# Mutating a nanobody against a terminase small subunit

A tryptophan, the only one in the target, sits on a helix near the end of the chain, with a leucine and a glutamate close by. The target is a terminase small subunit from Mannheimia, possibly just one domain of it, and the binder is a 112-residue nanobody. Every complex here is a computed model, and every binding outcome is a prediction drawn from those models, with nothing measured.

Target sequence: MPRIRTETLTEKQEAFCIAYLECGNILKAYQSVNTGSMKPHSMRARASEMMNDYRVFNELKQLIRARKAKGERLPKFRKGSLMAEWLESNNLKNDP

Starting nanobody: EVQLVESGGGLVQAGGSLRLSCVASGINISSFYNAWYRQPPGNERDWVATIRRDTIKYADSVKGRFTVSRDNAKNTLYLQMNSLEPEDTATYYCWDGNYDIWGQGTLVTVSS

Predicted structure:
């Protein structure tokens, strides 16, 4: 029963989710959806903000659960990353 | 049966301080990923801060003024807000990212 309206993902956020689930790397995924020129420090900061957005994280969780339901494998996420920790906490790592 | 309940909001003058609390029930607040968000009147919900295990991150607009902490024994998340400014006026929400559960919010009004 949320009191706040669920906000829609932007096209950039949606594309980020797709890219991240393909490569498992936050910075690479962000770079692939950001066509502008940007300093490396700003790029890393923006990628982190993208990943910490609740709309993006909720979409990633939904997509991952859908892939797992279909028996699909996930990319290898960086150890200590938000996604790696979430998968571990929810027992959703790839099957052997 | 899973709830997050925020409290501690109110009216405060610019430069003042408030401490918000978010008490969890039905879940363990320390289990994964918790955050504070705020929604200024007539605006979208903005990220304020995240706590994940031992990692804490803040939005640039609140760095140095706001501090997140967690008391696992009380199953409570805190947001200490110092040096408050009128632009900090918003309804503040706590969020559990593992379960996607929001509290009902607590209103903070900062007057000049």
């Amino acid at each position: 029963m949320p009191r706040i309206r669920t906000e829609t993902l932007t096209e950039k956020q949606e594309a980020f989710c797709i890219a991240y689930l393909e490569c498992g790397n936050i910075l690479k995924a962000y770079q692939s959806v950001n066509t502008g020129s940007m300093k490396p420090h700003s790029m890393r900061a923006r990628a982190s903000e993208m990943m910490n957005d609740y709309r993006v994280f909720n979409e990633l969780k939904q997509l991952i659960r859908a892939r797992k339901a279909k028996g699909e494998r996930l990319p290898k996420f960086r150890k200590g990353s938000l996604m790696a920790e979430w998968l571990e906490s929810n027992n959703l790592k790839n099957d052997p | 049966e899973v709830q997050l309940v925020e409290s501690g909001g109110g009216l405060v003058q610019a430069g003042g301080s408030l401490r918000l609390s978010c008490v969890a029930s039905g879940i363990n607040i320390s289990s994964f990923y918790n955050a504070w968000y705020r929604q200024p009147p007539g605006n979208e919900r903005d990220w304020v801060a995240t706590i994940r295990r031992d990692t804490i991150k803040y939005a640039d607009s609140v760095k140095g003024r706001f501090t997140v902490s967690r008391d696992n024994a009380k199953n409570t998340l805190y947001l200490q807000m110092n040096s408050l400014e009128p632009e900090d006026t918003a309804t503040y929400y706590c969020w559990d990212g593992n379960y996607d559960i929001w509290g009902q919010g607590t209103l903070v009004t900062v007057s000049s």

Residues are numbered sequentially along each chain, not by an antibody scheme. All mutations are in the binder, and each mutant is made from the best design so far and compared with it.

## Y33N

Problem: Should I expect Y33N, in CDR1, to boost binding?

Solution: No, expect a decline. Binder Y33 hydrogen-bonds to the side chain and backbone of target N52 and rests against target F57 and L82. The mutant has no reliable pose. Asparagine can still form hydrogen bonds, but it probably lacks the reach and surface to cover those hydrophobic residues.

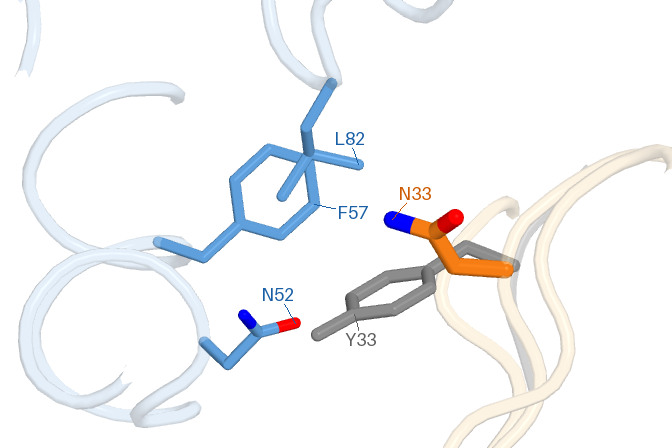
Y33N overlaid on the earlier pose near target N52, F57 and L82, with the old side chain gray, the new one orange and target residues blue. Here and below, any dashes link polar atoms that lie close in one sampled model; some don't hold up in repeat predictions, and the text doesn't count them.

## R52Y

Problem: Is predicted binding enhanced by R52Y, in CDR2?

Solution: No, it is essentially unaltered, and R52 stays. The arginine forms a salt bridge with target E85, lies against L82 and hydrogen-bonds to the G80 backbone. Tyrosine gives up the salt bridge but bonds to the target backbone at G80 and L82 and touches S81, L82 and E85. Binder F32 loses its contact with L82, and the gains and losses seem to cancel.

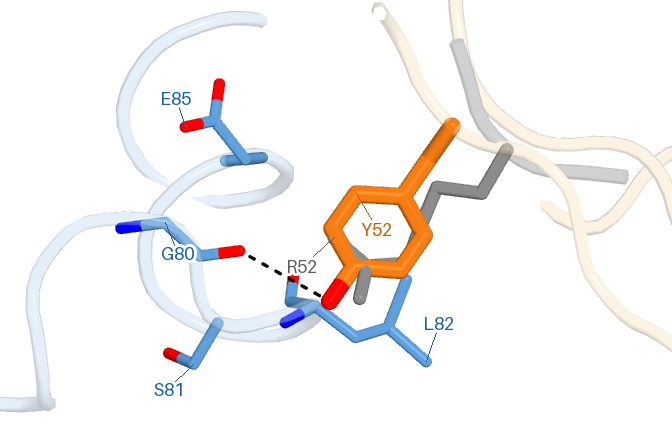
R52Y beside target G80, S81, L82 and E85.

## S31D and W95D

Problem: How do S31D in CDR1 and W95D in CDR3 together compare with the best design so far?

Solution: The mutant probably underperforms it. Binder S31 has no steady contact, whereas W95 lies against target Y54. With both aspartates, the model finds no convincing placement. Swapping a large ring for a small charged group is the likelier cause, though the two mutations are not separated.

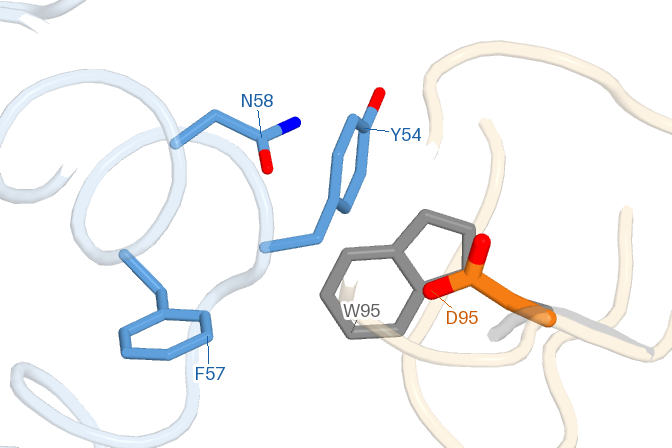
W95D overlaid on the earlier pose near target Y54, F57 and N58.

## D100K

Problem: Which direction does predicted affinity move with D100K, in CDR3?

Solution: Downward. Binder D100 hydrogen-bonds to target N58, and the lysine mutant fails to dock with confidence. Lysine cannot accept a hydrogen bond as aspartate does, and its positive charge may also be unwelcome near target K61.

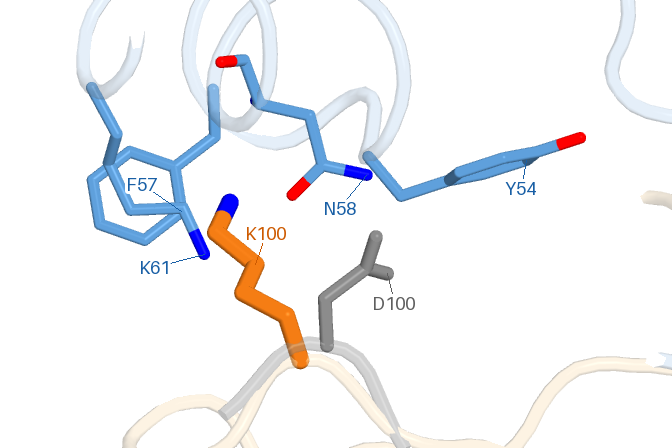
D100K overlaid on the earlier pose near target Y54, F57, N58 and K61.

## Y33R and T50L

Problem: Is Y33R with T50L, in CDR2, predicted to be beneficial, detrimental or neutral?

Solution: Detrimental. Binder T50 only grazes target N52, while Y33 bonds to it and covers target F57 and L82. The double mutant's position is uncertain. A flexible, charged arginine may be a poor substitute for the ring, but the leucine could share the blame.

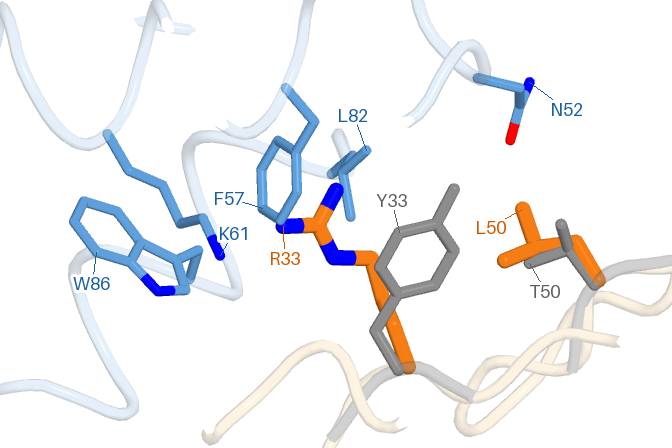
Y33R and T50L overlaid on the earlier pose near target N52, F57, L82 and W86.

## F32H

Problem: Should I expect F32H, in CDR1, to boost binding?

Solution: No, a decline is predicted. Binder F32 nestles among target F57, L82, E85 and W86, the lone tryptophan. Histidine keeps a ring, yet yields no dependable pose. It is smaller and more polar, which probably suits this largely hydrophobic patch less well.

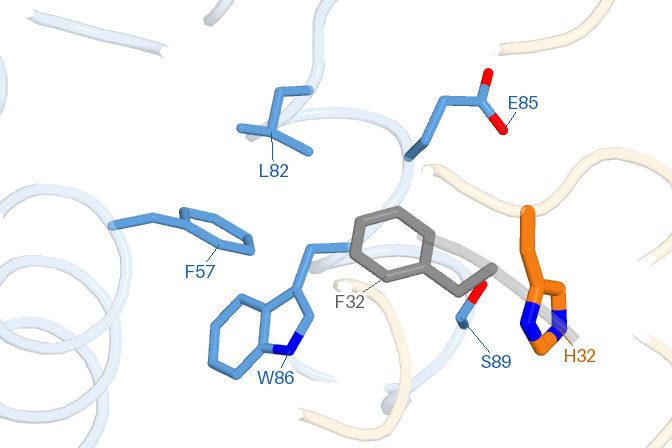
F32H beside target F57, L82, E85, W86 and S89.

## D100G

Problem: Does D100G enhance modelled binding?

Solution: No, it diminishes it. Glycine removes the side chain that bonds to target N58, and the complex becomes uncertain. Since glycine adds no positive charge, losing the aspartate appears costly in itself, although a floppier CDR3 could contribute.

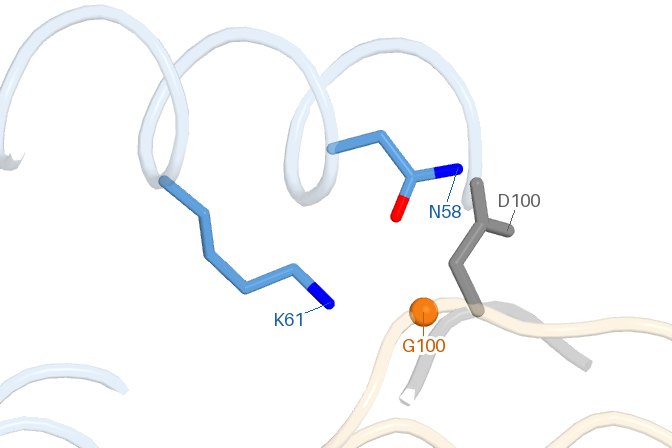
D100G beside target N58 and K61.

## R52E

Problem: How does R52E fare against the best design so far?

Solution: It probably falls short. Binder R52 pairs with target E85, and the mutation puts a negative charge in its place. No trustworthy pose emerges. Tyrosine manages without the salt bridge, so repulsion and the lost bond to the target's G80 backbone are likelier explanations.

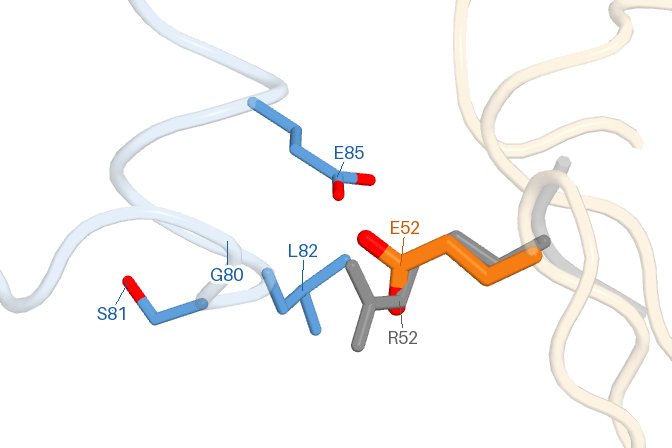
R52E overlaid on the earlier pose near target G80, S81, L82 and E85.

## R52D

Problem: Which way does computed affinity move with R52D?

Solution: Downward, and the binder again has no settled position. Aspartate brings the same charge toward target E85 on a shorter side chain. It probably cannot replace arginine's contact with target L82 or donate a hydrogen bond to the G80 backbone.

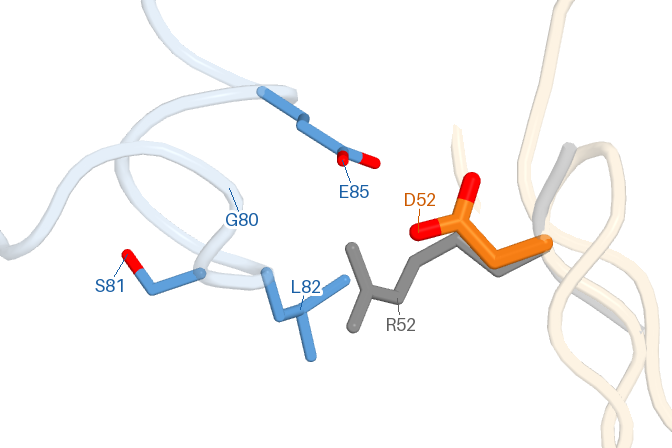
R52D overlaid on the earlier pose near target G80, S81, L82 and E85.

## Y33W

Problem: Which predicted label fits Y33W: beneficial, detrimental or neutral?

Solution: Beneficial, and this mutant becomes the best design so far. Tryptophan gives up tyrosine's hydrogen bonds to target N52 but spreads across target N52, D53, Y54, F57 and L82. Broad aromatic contact seems to count for more here than those bonds.

The pose also shifts. Binder Y37, in the framework, lets go of target N52 and Y54 and hydrogen-bonds to E7, while binder W47 and T50 move against target Y54.

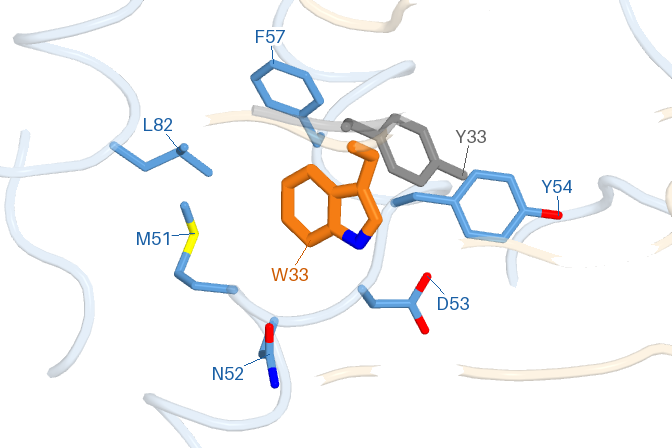
Y33W near target N52, D53, Y54, F57 and L82, with the old binder overlaid on the new pose.

## F32I and N98Y

Problem: Should I expect a boost from F32I combined with N98Y, in CDR3?

Solution: No, expect a large decline. Binder F32 covers the patch around target F57 and W86, and N98 hydrogen-bonds to target N90 and, through a backbone bond, to W86. The mutant cannot be placed reliably. Isoleucine lacks the flat ring and tyrosine may crowd the helix, so either or both could be responsible.

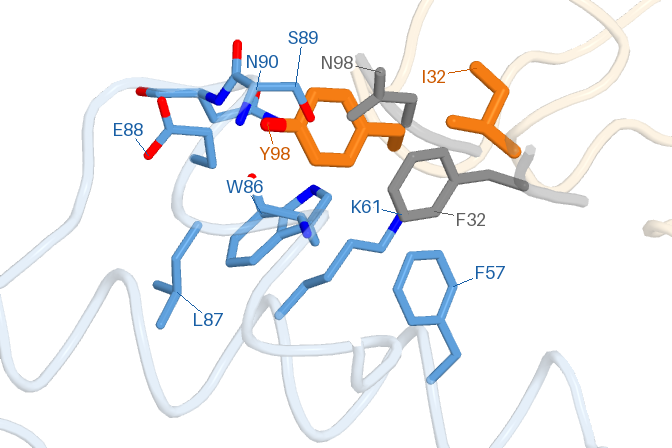
F32I and N98Y overlaid on the earlier pose near target F57, W86, S89 and N90.

## R52I

Problem: Is predicted binding enhanced by R52I?

Solution: No, it is diminished. In the current pose, binder R52 only brushes target N52 and L82. Isoleucine makes closer contact with target L82 and E85, but the binder adopts a different pose. These local contacts do not explain the decline.

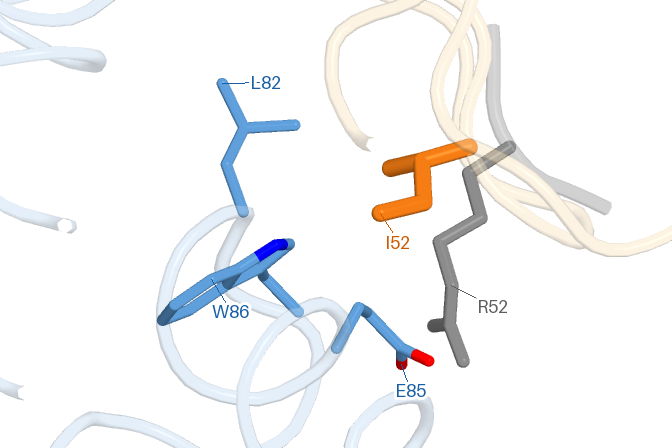
R52I near target L82, E85 and W86, with the old binder overlaid on the new pose.

## R52E and D100H

Problem: How does R52E paired with D100H compare with the best design so far?

Solution: It probably underperforms by a wide margin. Binder R52 has little contact, but D100 now forms a salt bridge with target K61, which histidine cannot reproduce. The mutant has no credible pose. Losing that charge pair is a plausible cause, though R52E has already done poorly alone in the starting design.

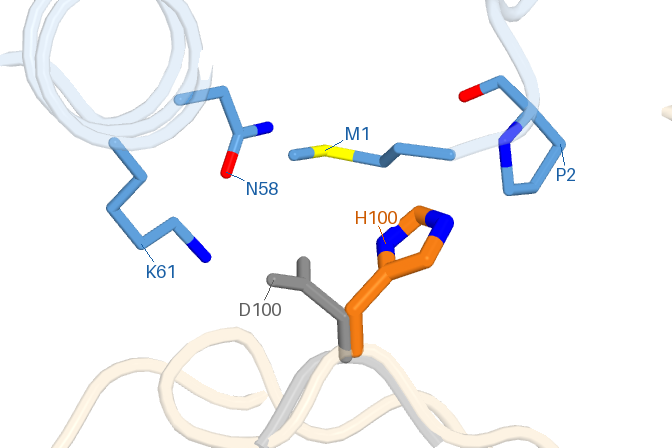
D100H overlaid on the earlier pose near target M1, P2, N58 and K61.

## D100G

Problem: Which direction does predicted affinity move with D100G, now that the binder carries W33?

Solution: Sharply downward. Glycine removes the salt bridge to target K61, and the model no longer settles on a pose. The predicted penalty is larger than in the starting design, which suggests that the shifted pose leans more heavily on this aspartate.

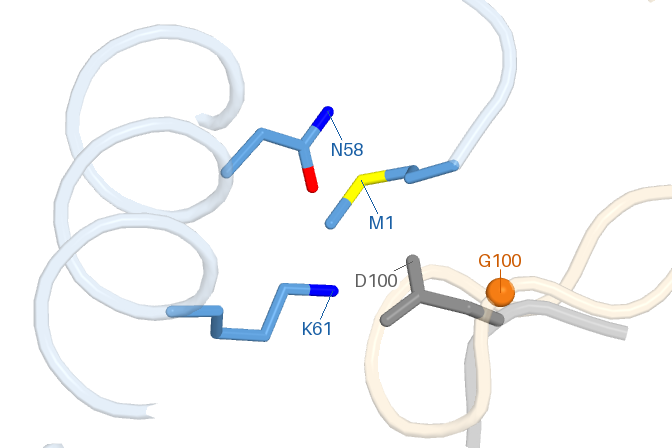
D100G overlaid on the earlier pose near target M1, N58 and K61.

## K57R

Problem: Is K57R, in CDR2, predicted to be beneficial, detrimental or neutral?

Solution: Neutral, so it is not kept. Binder K57 just skims target N52 and D53. Arginine forms a salt bridge with target E7 but also comes close to the positive target R55. The attraction and repulsion may offset each other.

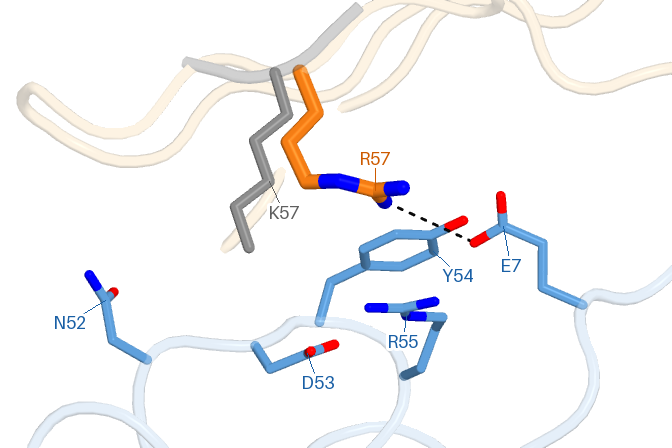
K57R beside target E7, N52, D53, Y54 and R55.

## S31N

Problem: Should I expect S31N, in CDR1, to boost binding?

Solution: No, expect no real change, and S31 stays. Neither serine nor asparagine holds a steady contact with the target in this pose, so the added amide appears to have no partner.

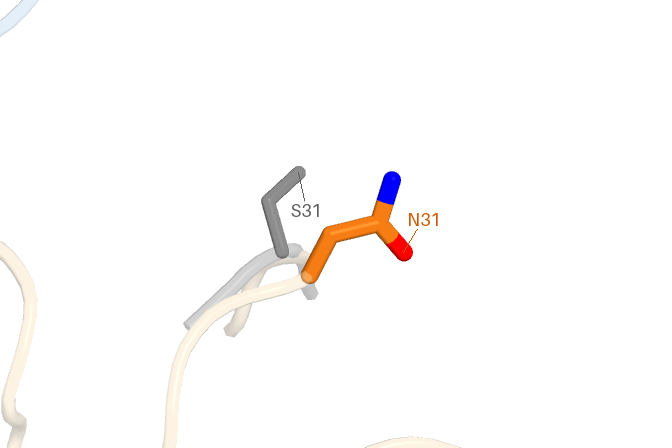
S31N, with no target residue close enough to be drawn.

## T50F and K57R

Problem: Do T50F and K57R together enhance predicted binding?

Solution: Yes, greatly, and both are carried forward. Binder F50 lies against target Y54 as threonine did, but offers a full aromatic ring. Binder R57, replacing a lysine with little contact, touches Y54 too and pairs with target E7, though it remains near target R55.

The framework also engages the target's N-terminal loop. Binder D46 touches R5, while binder W47 leaves Y54 to touch E7 and form a backbone-to-backbone hydrogen bond with R5. In exchange, binder W33 loses target L82 and binder Y37 loses its bond to E7. K57R alone is neutral, so the gain seems to need F50, but whether F50 would suffice is untested.

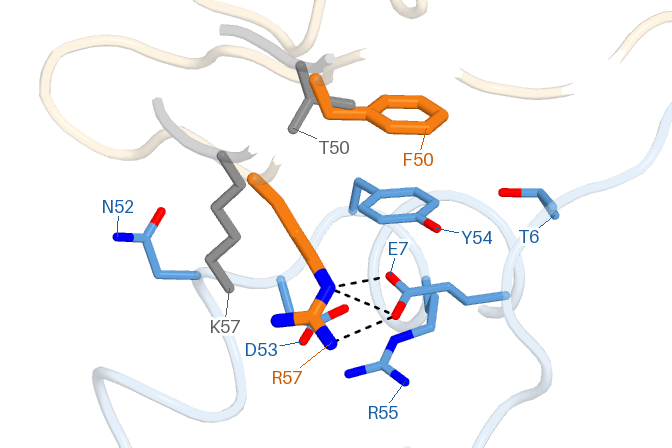
T50F and K57R beside target T6, E7, Y54 and R55.

## R52I

Problem: How does R52I compare with the best design so far, which now includes F50 and R57?

Solution: It probably does far worse. Binder R52 here hydrogen-bonds to target N52 and rests on L82, and the mutant lacks a reliable pose. Isoleucine is short, branched and unable to make that bond, so it may fit poorly between these two partners.

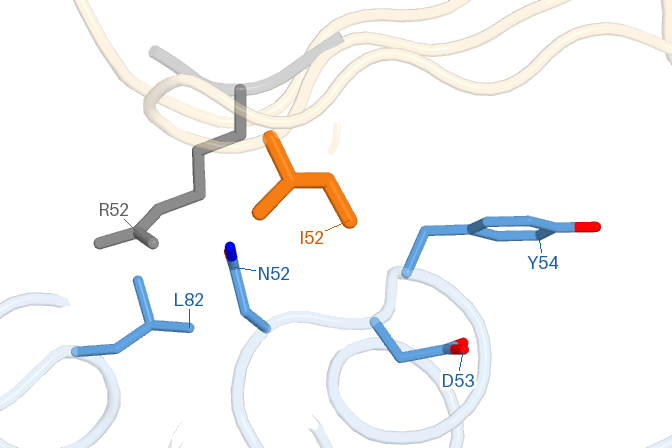
R52I overlaid on the earlier pose near target N52, D53, Y54 and L82.

## S31N

Problem: Which way does predicted affinity move with S31N in the design carrying F50 and R57?

Solution: Upward, and the mutation is kept. Binder S31 now lies at the fringe of target L82 and E85, and the longer asparagine reaches E85 with a hydrogen bond. Binder R52 loses its bond to target N52, apparently a smaller cost. The mutation that was neutral earlier probably helps because a partner has come within reach.

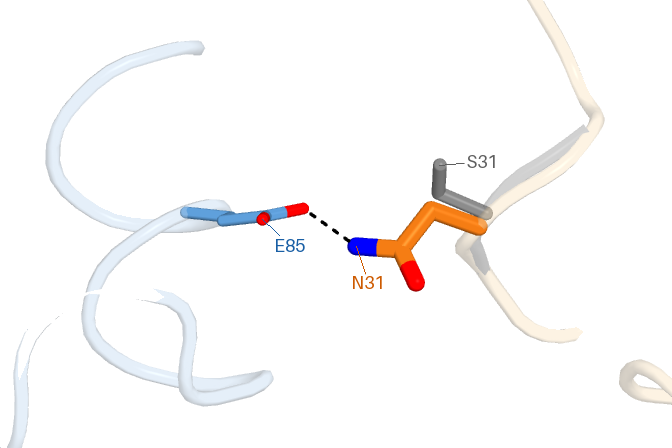
S31N beside target E85.

## The design with S31N, Y33W, T50F and K57R

This last mutant is the best overall. It is predicted to bind far better than the starting nanobody, with a confidently modelled interface.

Final sequence: EVQLVESGGGLVQAGGSLRLSCVASGINISNFWNAWYRQPPGNERDWVAFIRRDTIRYADSVKGRFTVSRDNAKNTLYLQMNSLEPEDTATYYCWDGNYDIWGQGTLVTVSS

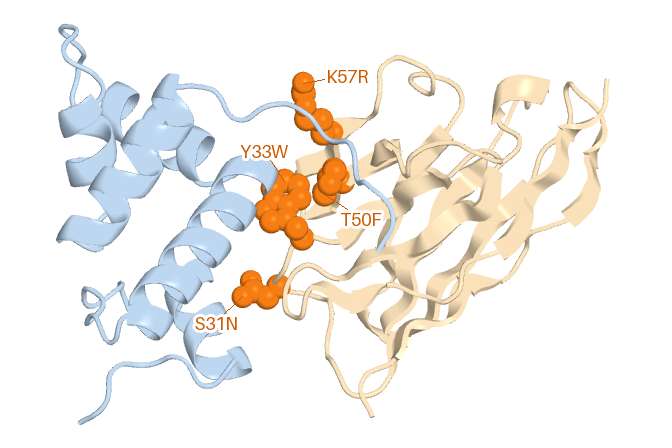
The final complex, with the target pale blue, the binder pale orange and the side chains that differ from the start as orange spheres.

## What this target wants from a binder

The predictions favor aromatic rings against the target's helices: binder F32 on F57, L82 and W86, binder W33 on D53, Y54 and F57, and binder F50 on Y54 and the nearby T6. Smaller or more polar replacements at binder positions 32 and 33 fare poorly.

Around that core, they favor matched polar partners. Binder D100 pairs with target K61, and every mutant that replaces it does worse. Binder N98 bonds to target N90, and N31 helps once it can reach target E85. Binder R57 pairs with target E7, though it brings no gain alone. At binder position 52, arginine is the supported choice and tyrosine is tolerated in the starting design, while acids and isoleucine are best avoided.

The final model also uses the framework, with binder E44 through W47 running along the target's N-terminal loop through backbone hydrogen bonds and salt bridges to R5. No mutant tests those residues directly. Because contacts change as the pose moves, the predictions favor judging each side chain against its current neighbors.